How do you hold on to a patch of protein that is greasy in some places and charged in others? This site on a glucosaminidase domain-containing protein from Pygmaiobacter massiliensis sets methionine, proline and tryptophan among arginines. Covering the nonpolar parts can favor binding, but any charge that loses its water needs a partner in return.

The target: MNRYLDIPVQTVMVANGAEELVGKNPNSEPTPKVQAFVMSFAPTAQWVSRQCYGLPQKFILAHWGAESGWGSTAASQRAQNWASICVPGGKTEQFRVYAGRREFAESYARLLKQGSAYAELRKYLASTELPQTDRCIEIIARSGYSASSSGSYEKLLRDCVASIEKRAGDIFKE

The starting design, a 73-residue helical minibinder: MSEDVVLAYFLRVFERLAERQEREGRAGSPQGRITQRLIEAARDGDLDAFMDIQDELGDDTFAELFEVAQEAR

The two are predicted to dock like this:
């Protein structure tokens, strides 16, 4: 009876994506959820930052938080995919499935280095020794990945950064 | 710039937990042994090793260990 195409992640993300474009606020998630996500993924984000020209950890964590609902989406739980990374050439919103956070992180870093959606971000990172989270947000929101909703995506990412700083910021302090 | 901050943070947290485990005679327990592995990876600045331990534990177990470590402060 469980005869289904292996695309349940796609279905979930389509519905969530529409709600995100209508101004859904990720700050509605309770503090323990956000804190647990940030603590669990901070080392992974640090690893990606090292692979990706110093892309700020807060940006990376906010991006993963925004795309996965801080790990609450079915996509993140079933596919081990916290960034909505799609199968190349696949039909709309068919997400890649990973064995775990290391394989996910390697894929995310590769996409950052080679993907067209990140081309302008790469130029910015190459132009500075001190990348700023706010600048990275502005650039990725305008990169054509969500052109029709770049302002809403920018706000979503800024709200996620604010949530990290308010609820889990201690990990970034000496 | 922030690369050492995360592991330094976890090192401090888990060192406090290890001290509590020693006082309570639990350093040799399963929790004690995993705490020492995390400390060693963090001291070495070895993100790959730290991440491997996290994958071995899984998110729920790592979060539980962190909560216990927070009580040791």
């Amino acid at each position: 009876m469980n005869r289904y195409l292996d695309i349940p992640v796609q279905t979930v993300m389509v519905a969530n994506g529409a709600e995100e474009l209508v101004g859904k606020n990720p700050n509605s998630e309770p503090t323990p959820k956000v804190q647990a996500f940030v603590m669990s993924f901070a080392p992974t984000a640090q690893w990606v930052s090292r692979q990706c020209y110093g892309l700020p950890q807060k940006f990376i964590l906010a991006h993963w938080g925004a795309e996965s609902g801080w790990g609450s989406t079915a996509a993140s739980q079933r596919a081990q995919n916290w960034a909505s990374i799609c199968v190349p050439g696949g039909k709309t919103e068919q997400f890649r499935v990973y064995a775990g956070r290391r394989e996910f992180a390697e894929s995310y870093a590769r996409l950052l280095k080679q993907g067209s959606a990140y081309a302008e971000l790469r130029k910015y990172l190459a132009s500075t020794e001190l990348p700023q989270t706010d600048r990275c947000i502005e650039i990725i929101a305008r990169s054509g990945y969500s052109a029709s909703s770049s302002g809403s995506y920018e706000k979503l990412l800024r709200d996620c950064v604010a949530s990290i700083e308010k609820r889990a910021g201690d990990i970034f302090k000496e | 710039m922030s690369e050492d901050v995360v592991l330094a943070y976890f090192l401090r947290v888990f060192e406090r937990l290890a001290e509590r485990q020693e006082r309570e005679g639990r350093a040799g327990s399963p929790q004690g042994r995993i705490t020492q592995r995390l400390i060693e990876a963090a001291r070495d600045g070895d993100l790959d090793a730290f991440m491997d331990i996290q994958d071995e534990l899984g998110d729920d177990t790592f979060a539980e260990l962190f909560e216990v470590a927070q009580e040791a402060r």

Nothing here has been made or tested, so the structures and binding outcomes are all predictions. Each mutant is built from the best design so far and compared with it, and every swap is in the binder.

Q: What's the binding verdict on D59E, in helix 4?

A: No real change is predicted. D59 forms a hydrogen bond with the target's S40 and a salt bridge with its R101. Glutamate offers the same carboxylate on a longer arm and keeps both, while the binder's E3 loses a backbone hydrogen bond to target Q46. The starting design stays.

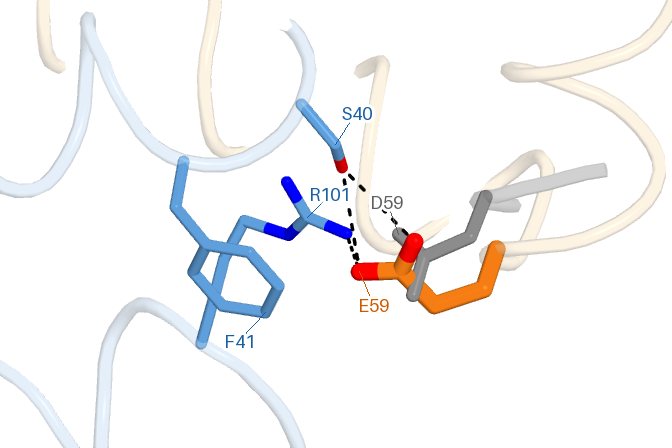
D59E near target S40, F41 and R101, with the old side chain in gray, the new one in orange and target residues in blue. Only one of the repeated predictions is pictured each time, with dashes for its possible hydrogen bonds; only those that persist from model to model count as bonds in the text.

Q: Does S2T, in the N-terminal loop, increase binding, decrease it or leave it unchanged?

A: Predicted binding is about the same. Serine only grazes the target's Q46 and Q57, and threonine grazes just Q57, so the extra methyl seems to have little to work with. A salt bridge between binder D4 and target R50 also disappears. We keep serine.

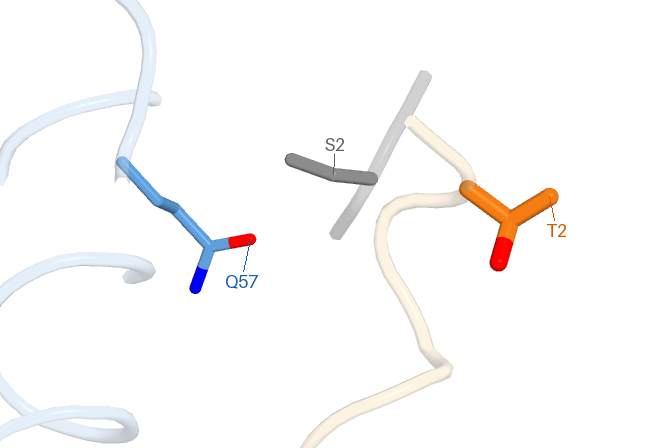
S2T beside target Q57.

Q: Which direction does binding move with D48E, in helix 3?

A: Sharply upward, in the prediction. D48 already has a hydrogen bond to the target's W47 and a salt bridge to its R102. Glutamate keeps these, gives up a backbone hydrogen bond to R102, and now rests against W47 as well. The binder's M51 and D52 also gain packing against target R101 and R102, respectively. The extra methylene probably lets the acid reach its partners while the helix sits more snugly. This is now the best design so far.

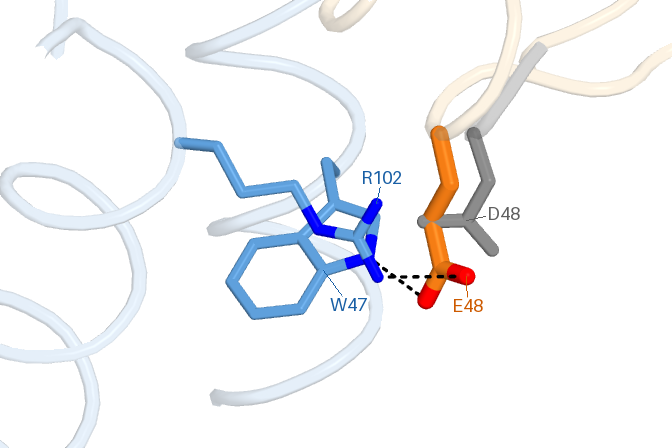
D48E with target W47 and R102.

Q: How would you describe the impact of M51I, one turn along helix 3?

A: Negligible, as modelled. Methionine lies against the target's T44, W47 and R101. Branched isoleucine keeps T44 and W47 and trades R101 for P43 and R102, while binder D55 loses its salt bridge to R101. Gains and losses may cancel, and the swap is not kept.

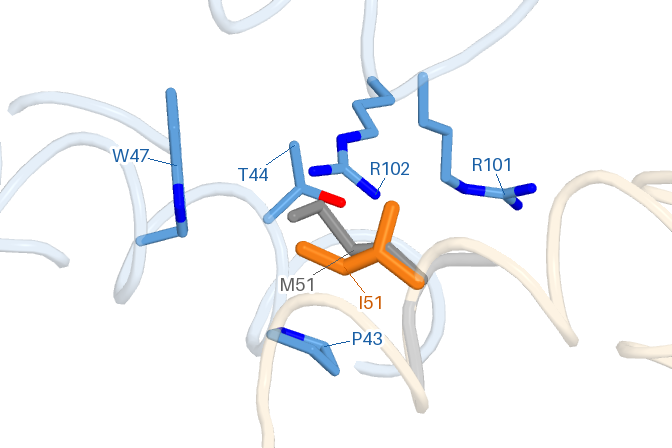
M51I among target P43, T44, W47, R101 and R102.

Q: Do V6L, M51V and Q54R together improve affinity?

A: No, predicted affinity falls steeply, and the mutant has no reliable placement on the target. Before the swaps, V6 in the loop touches target A42, P43 and Q46, M51 covers T44 and W47, and Q54 in helix 3 hydrogen-bonds to the backbone of S40 beside R101. Valine may underfill position 51, and arginine at 54 may repel R101, but we can't separate the effects. All three are discarded.

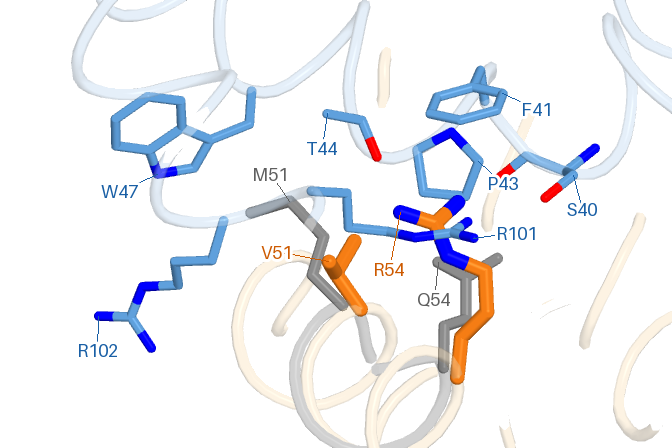
Q54R and M51V, overlaid on the earlier design's pose, with target S40, P43, T44, W47 and R101 among the residues drawn.

Q: What's the verdict on V6Q and F10Y, at the binder's N-terminal end, combined with D59E?

A: Favorable, with stronger binding predicted. In helix 1, tyrosine keeps phenylalanine's packing against target M39 and P43, loses I171, and adds a hydrogen bond to the M39 backbone, plausibly through its new hydroxyl. Q6 gives up valine's packing and merely brushes target Q46, while binder D4 and V5 pick up target Q57. E59 bridges to R101 and restores a hydrogen bond to S40 that D59 lacks in the E48 design.

D59E alone made little difference earlier, and the other swaps aren't isolated, so the credit belongs to the set. All three enter the best design so far.

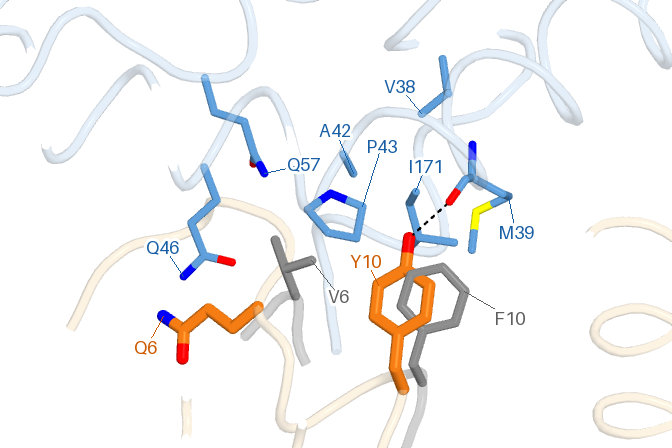
F10Y and V6Q near target M39, A42, P43, Q46, Q57 and I171.

Q: How would you classify the effect of L7E, in helix 1?

A: Binding is computed to be essentially unchanged. Leucine leans on the target's P43, whereas glutamate finds no lasting partner. The binder's loop rearranges its contacts, with D4 and V5 letting go of target Q57 while M1 finds F172 and E3 finds Q46, which may compensate. Leucine stays.

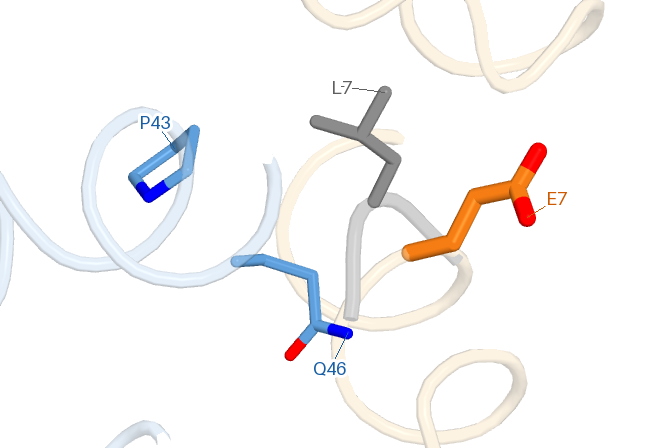
L7E near target P43 and Q46.

Q: Which way does binding move with L47W, in helix 3?

A: Far downward, by prediction, with no dependable bound arrangement. The binder's L47 nestles among the target's P43, Q46, W47 and R50. Tryptophan is also hydrophobic, but its rigid double ring is probably too large for that space. The swap is dropped.

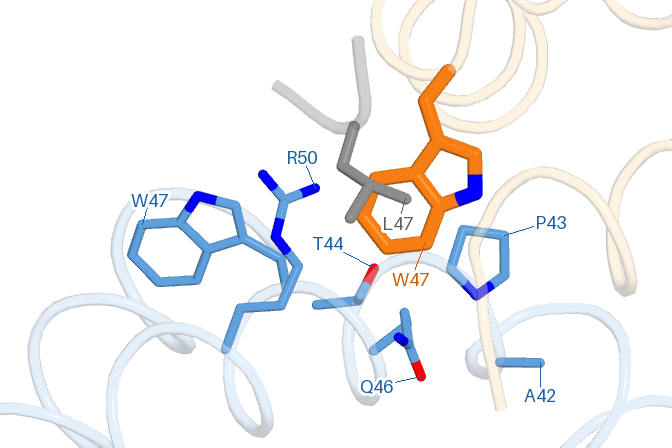
L47W amid target A42, P43, T44, Q46, W47 and R50.

Q: What is the impact of L47K, at the same position?

A: Strongly negative, most likely, and again the modelled complex is too uncertain to read. Lysine is slimmer than tryptophan, but it would bring a positive charge into leucine's snug spot, right beside the target's R50. Repulsion and the cost of shedding water are plausible explanations. We keep leucine.

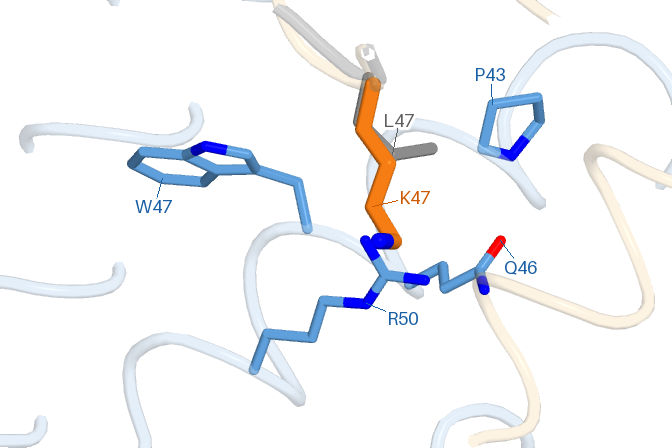
L47K, overlaid on the earlier design's pose, with target P43, Q46, W47 and R50.

Q: Is the helix 3 combination of L47I, F50W and D55N a gain in affinity?

A: No, it greatly reduces predicted affinity. I47 touches the same target residues as leucine, and W50 meets target P43 just as phenylalanine does. N55 keeps a hydrogen bond to the backbone of target R101 but loses aspartate's salt bridge to it, along with a hydrogen bond to the R102 backbone. The missing charge may matter, though so may the altered shapes at 47 and 50. None is carried forward.

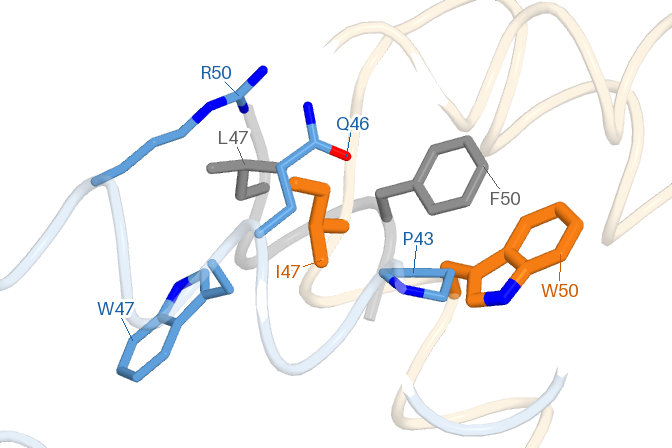
L47I and F50W with target P43, Q46, W47 and R50.

Q: What's the binding verdict on F66Q, in helix 4?

A: Unfavorable, with much weaker binding predicted. Phenylalanine lies against the target's M39, a good match between an aromatic ring and a flexible, greasy side chain. Glutamine touches target A36 instead, and the whole binder shifts. Its R73 gains a salt bridge to target D170, but its D4, V5 and L7 lose contacts. The ring seems to help fix the binder's position, and it stays.

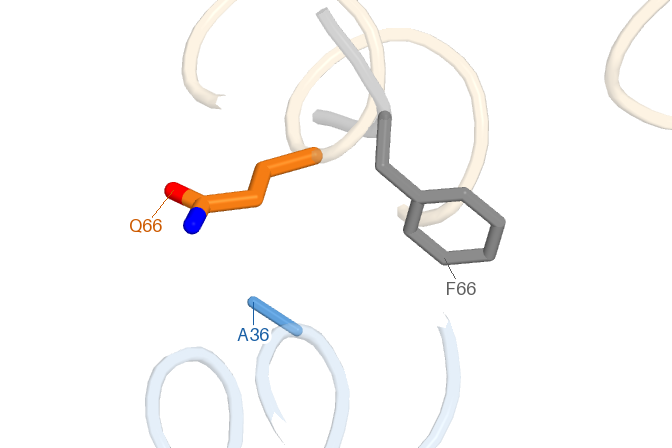
F66Q near target A36, with the earlier binder overlaid on the mutant's pose.

Q: Do Y10F, M51E and E59D together increase binding, decrease it or leave it unchanged?

A: They decrease predicted binding greatly, leaving no trustworthy complex. Y10F removes the hydroxyl near the target's M39 backbone, and E59D shortens the acid facing its S40 and R101. Both restore residues that earlier designs tolerated, so suspicion falls on M51E, which puts a charge where methionine covers target T44 and W47. That remains an inference, and the set is discarded.

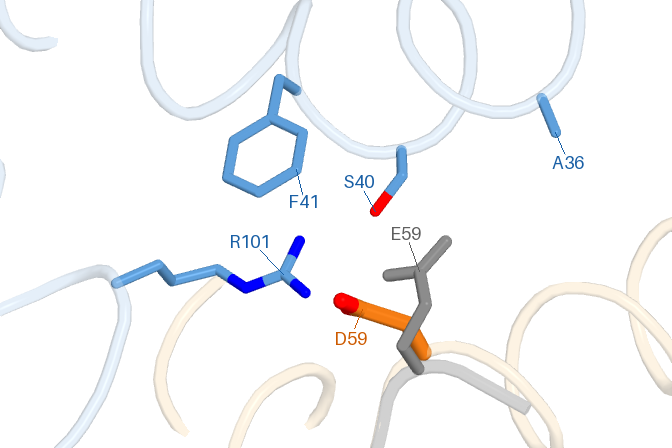
E59D, overlaid on the earlier design's pose, with target A36, S40, F41 and R101.

Q: Which direction does binding move with D4E, L47R and E59K?

A: Steeply downward in the model, which finds no convincing way to seat the binder. D4E lengthens a loop residue that touches target Q57. The other swaps put positive charges beside target arginines, at position 47 near R50 and at 59 where a salt bridge to R101 stood. Repulsion would fit the L47K result, though no single swap can be blamed. None is kept.

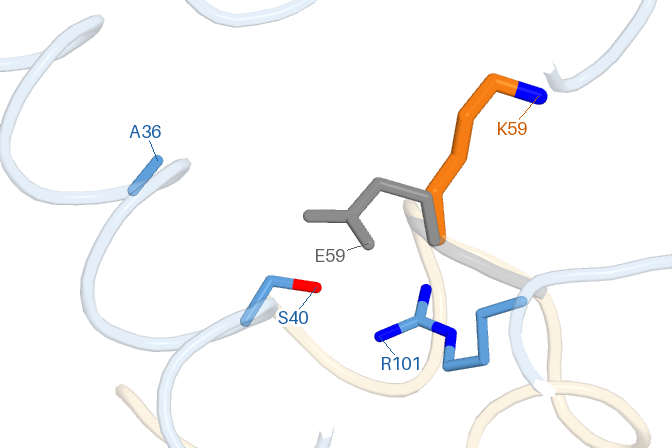
E59K, overlaid on the earlier design's pose, with target A36, S40 and R101.

Q: How would you describe the impact of M51A?

A: Very negative, most likely, with no well-defined complex predicted. In the best design so far, methionine spans the target's T44, W47, R101 and R102. Alanine's lone methyl can hardly cover that surface and probably leaves a gap in the middle of the interface. It is not adopted.

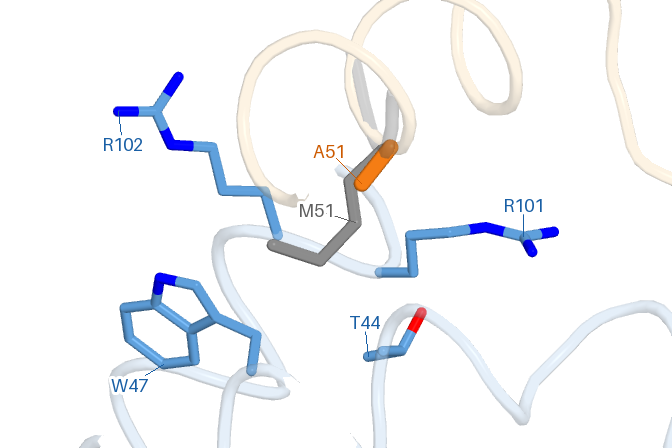
M51A, overlaid on the earlier design's pose, with target T44, W47, R101 and R102.

Q: Is M51I a gain-of-affinity swap now that Q6, Y10 and E59 are in place?

A: Yes, predicted affinity improves. Isoleucine keeps all of methionine's target neighbors and adds P43. The binder's M1 also settles against target I164 and F172 and forms a backbone hydrogen bond with K58, although binder E59 loses its salt bridge to R101.

The same swap was neutral earlier, when it gave up contact with R101, so its value seems to depend on the surrounding design. This mutant becomes the best design so far.

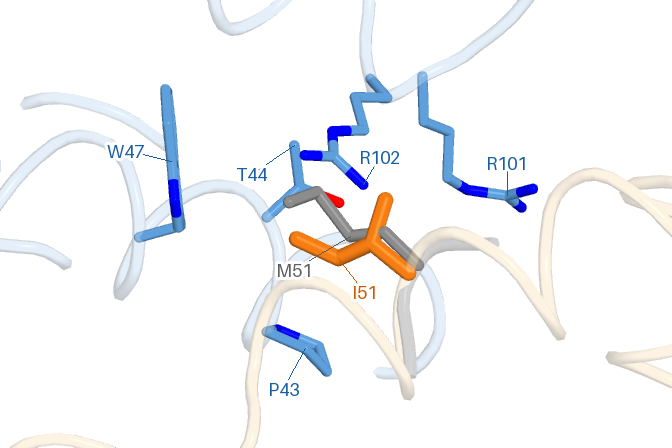
M51I with target P43, T44, W47, R101 and R102.

Q: What's the verdict on S29T, F50L and Q54R?

A: Unfavorable: predicted binding is far weaker, and the binder's placement is unresolved. S29 sits in a loop with no persistent target contact. F50L removes a ring from against target P43, and Q54R replaces the glutamine bonded to the target's S40 backbone with a positive charge near R101. Both mutants containing Q54R fare badly, but it never appears alone. These swaps are left behind.

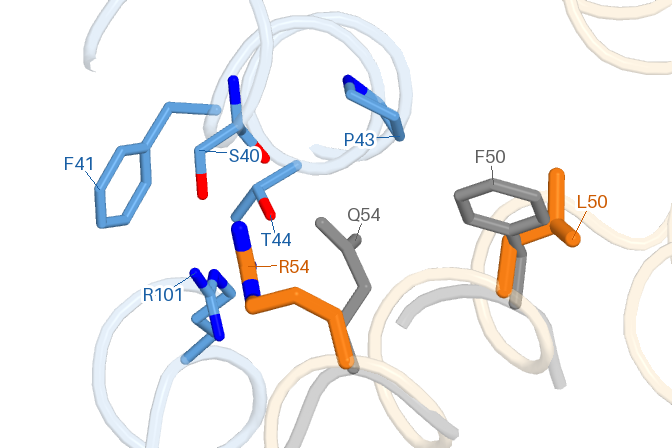
Q54R and F50L, overlaid on the earlier design's pose, with target S40, F41, P43, T44 and R101.

The best design overall carries V6Q, F10Y, D48E, M51I and D59E. It is predicted to bind far better than the starting design, with a confidently modelled interface.

Its sequence: MSEDVQLAYYLRVFERLAERQEREGRAGSPQGRITQRLIEAARDGDLEAFIDIQDELGEDTFAELFEVAQEAR

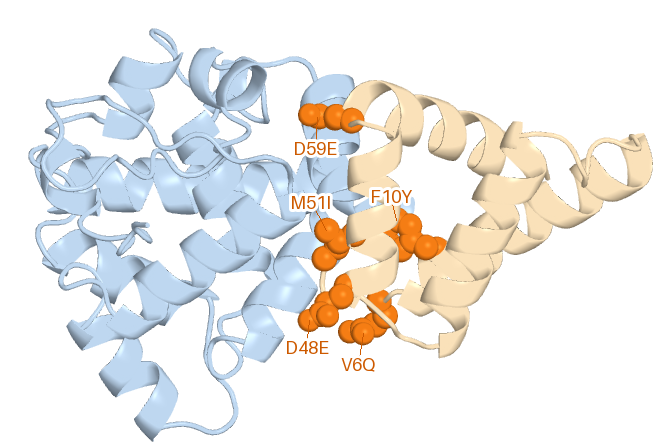
The whole final complex, with the target in pale blue, the binder in pale orange and side chains that differ from the start as orange spheres.

So what does this target want? The predictions favor a well-fitted nonpolar center on helix 3, with leucine at binder position 47, phenylalanine at 50 and isoleucine at 51, together covering the target's P43, T44 and W47. Around the target's M39 they favor aromatic rings: phenylalanine at 66, and tyrosine at 10, which can also bond to the backbone.

Beside that center, the predictions favor acids facing the target's R101 and R102. Glutamate at 48 gives the largest computed gain from a single swap, and it is accompanied by aspartates at 52 and 55 and by a neutral glutamine at 54 that bonds to the target's S40 backbone. At the edge, binder R12 and R16 pair with target E174, though neither is varied here. Positions 2 and 7 look more forgiving, and 59 accepts either acid.

The predictions argue against a very bulky or positively charged residue at 47, a tiny one at 51, and a polar replacement for the ring at 66. Less certainly, since the evidence comes from combined swaps, they discourage a charge at 51, loss of the acid at 55, and positive charges at 54 or 59, next to the target's R101.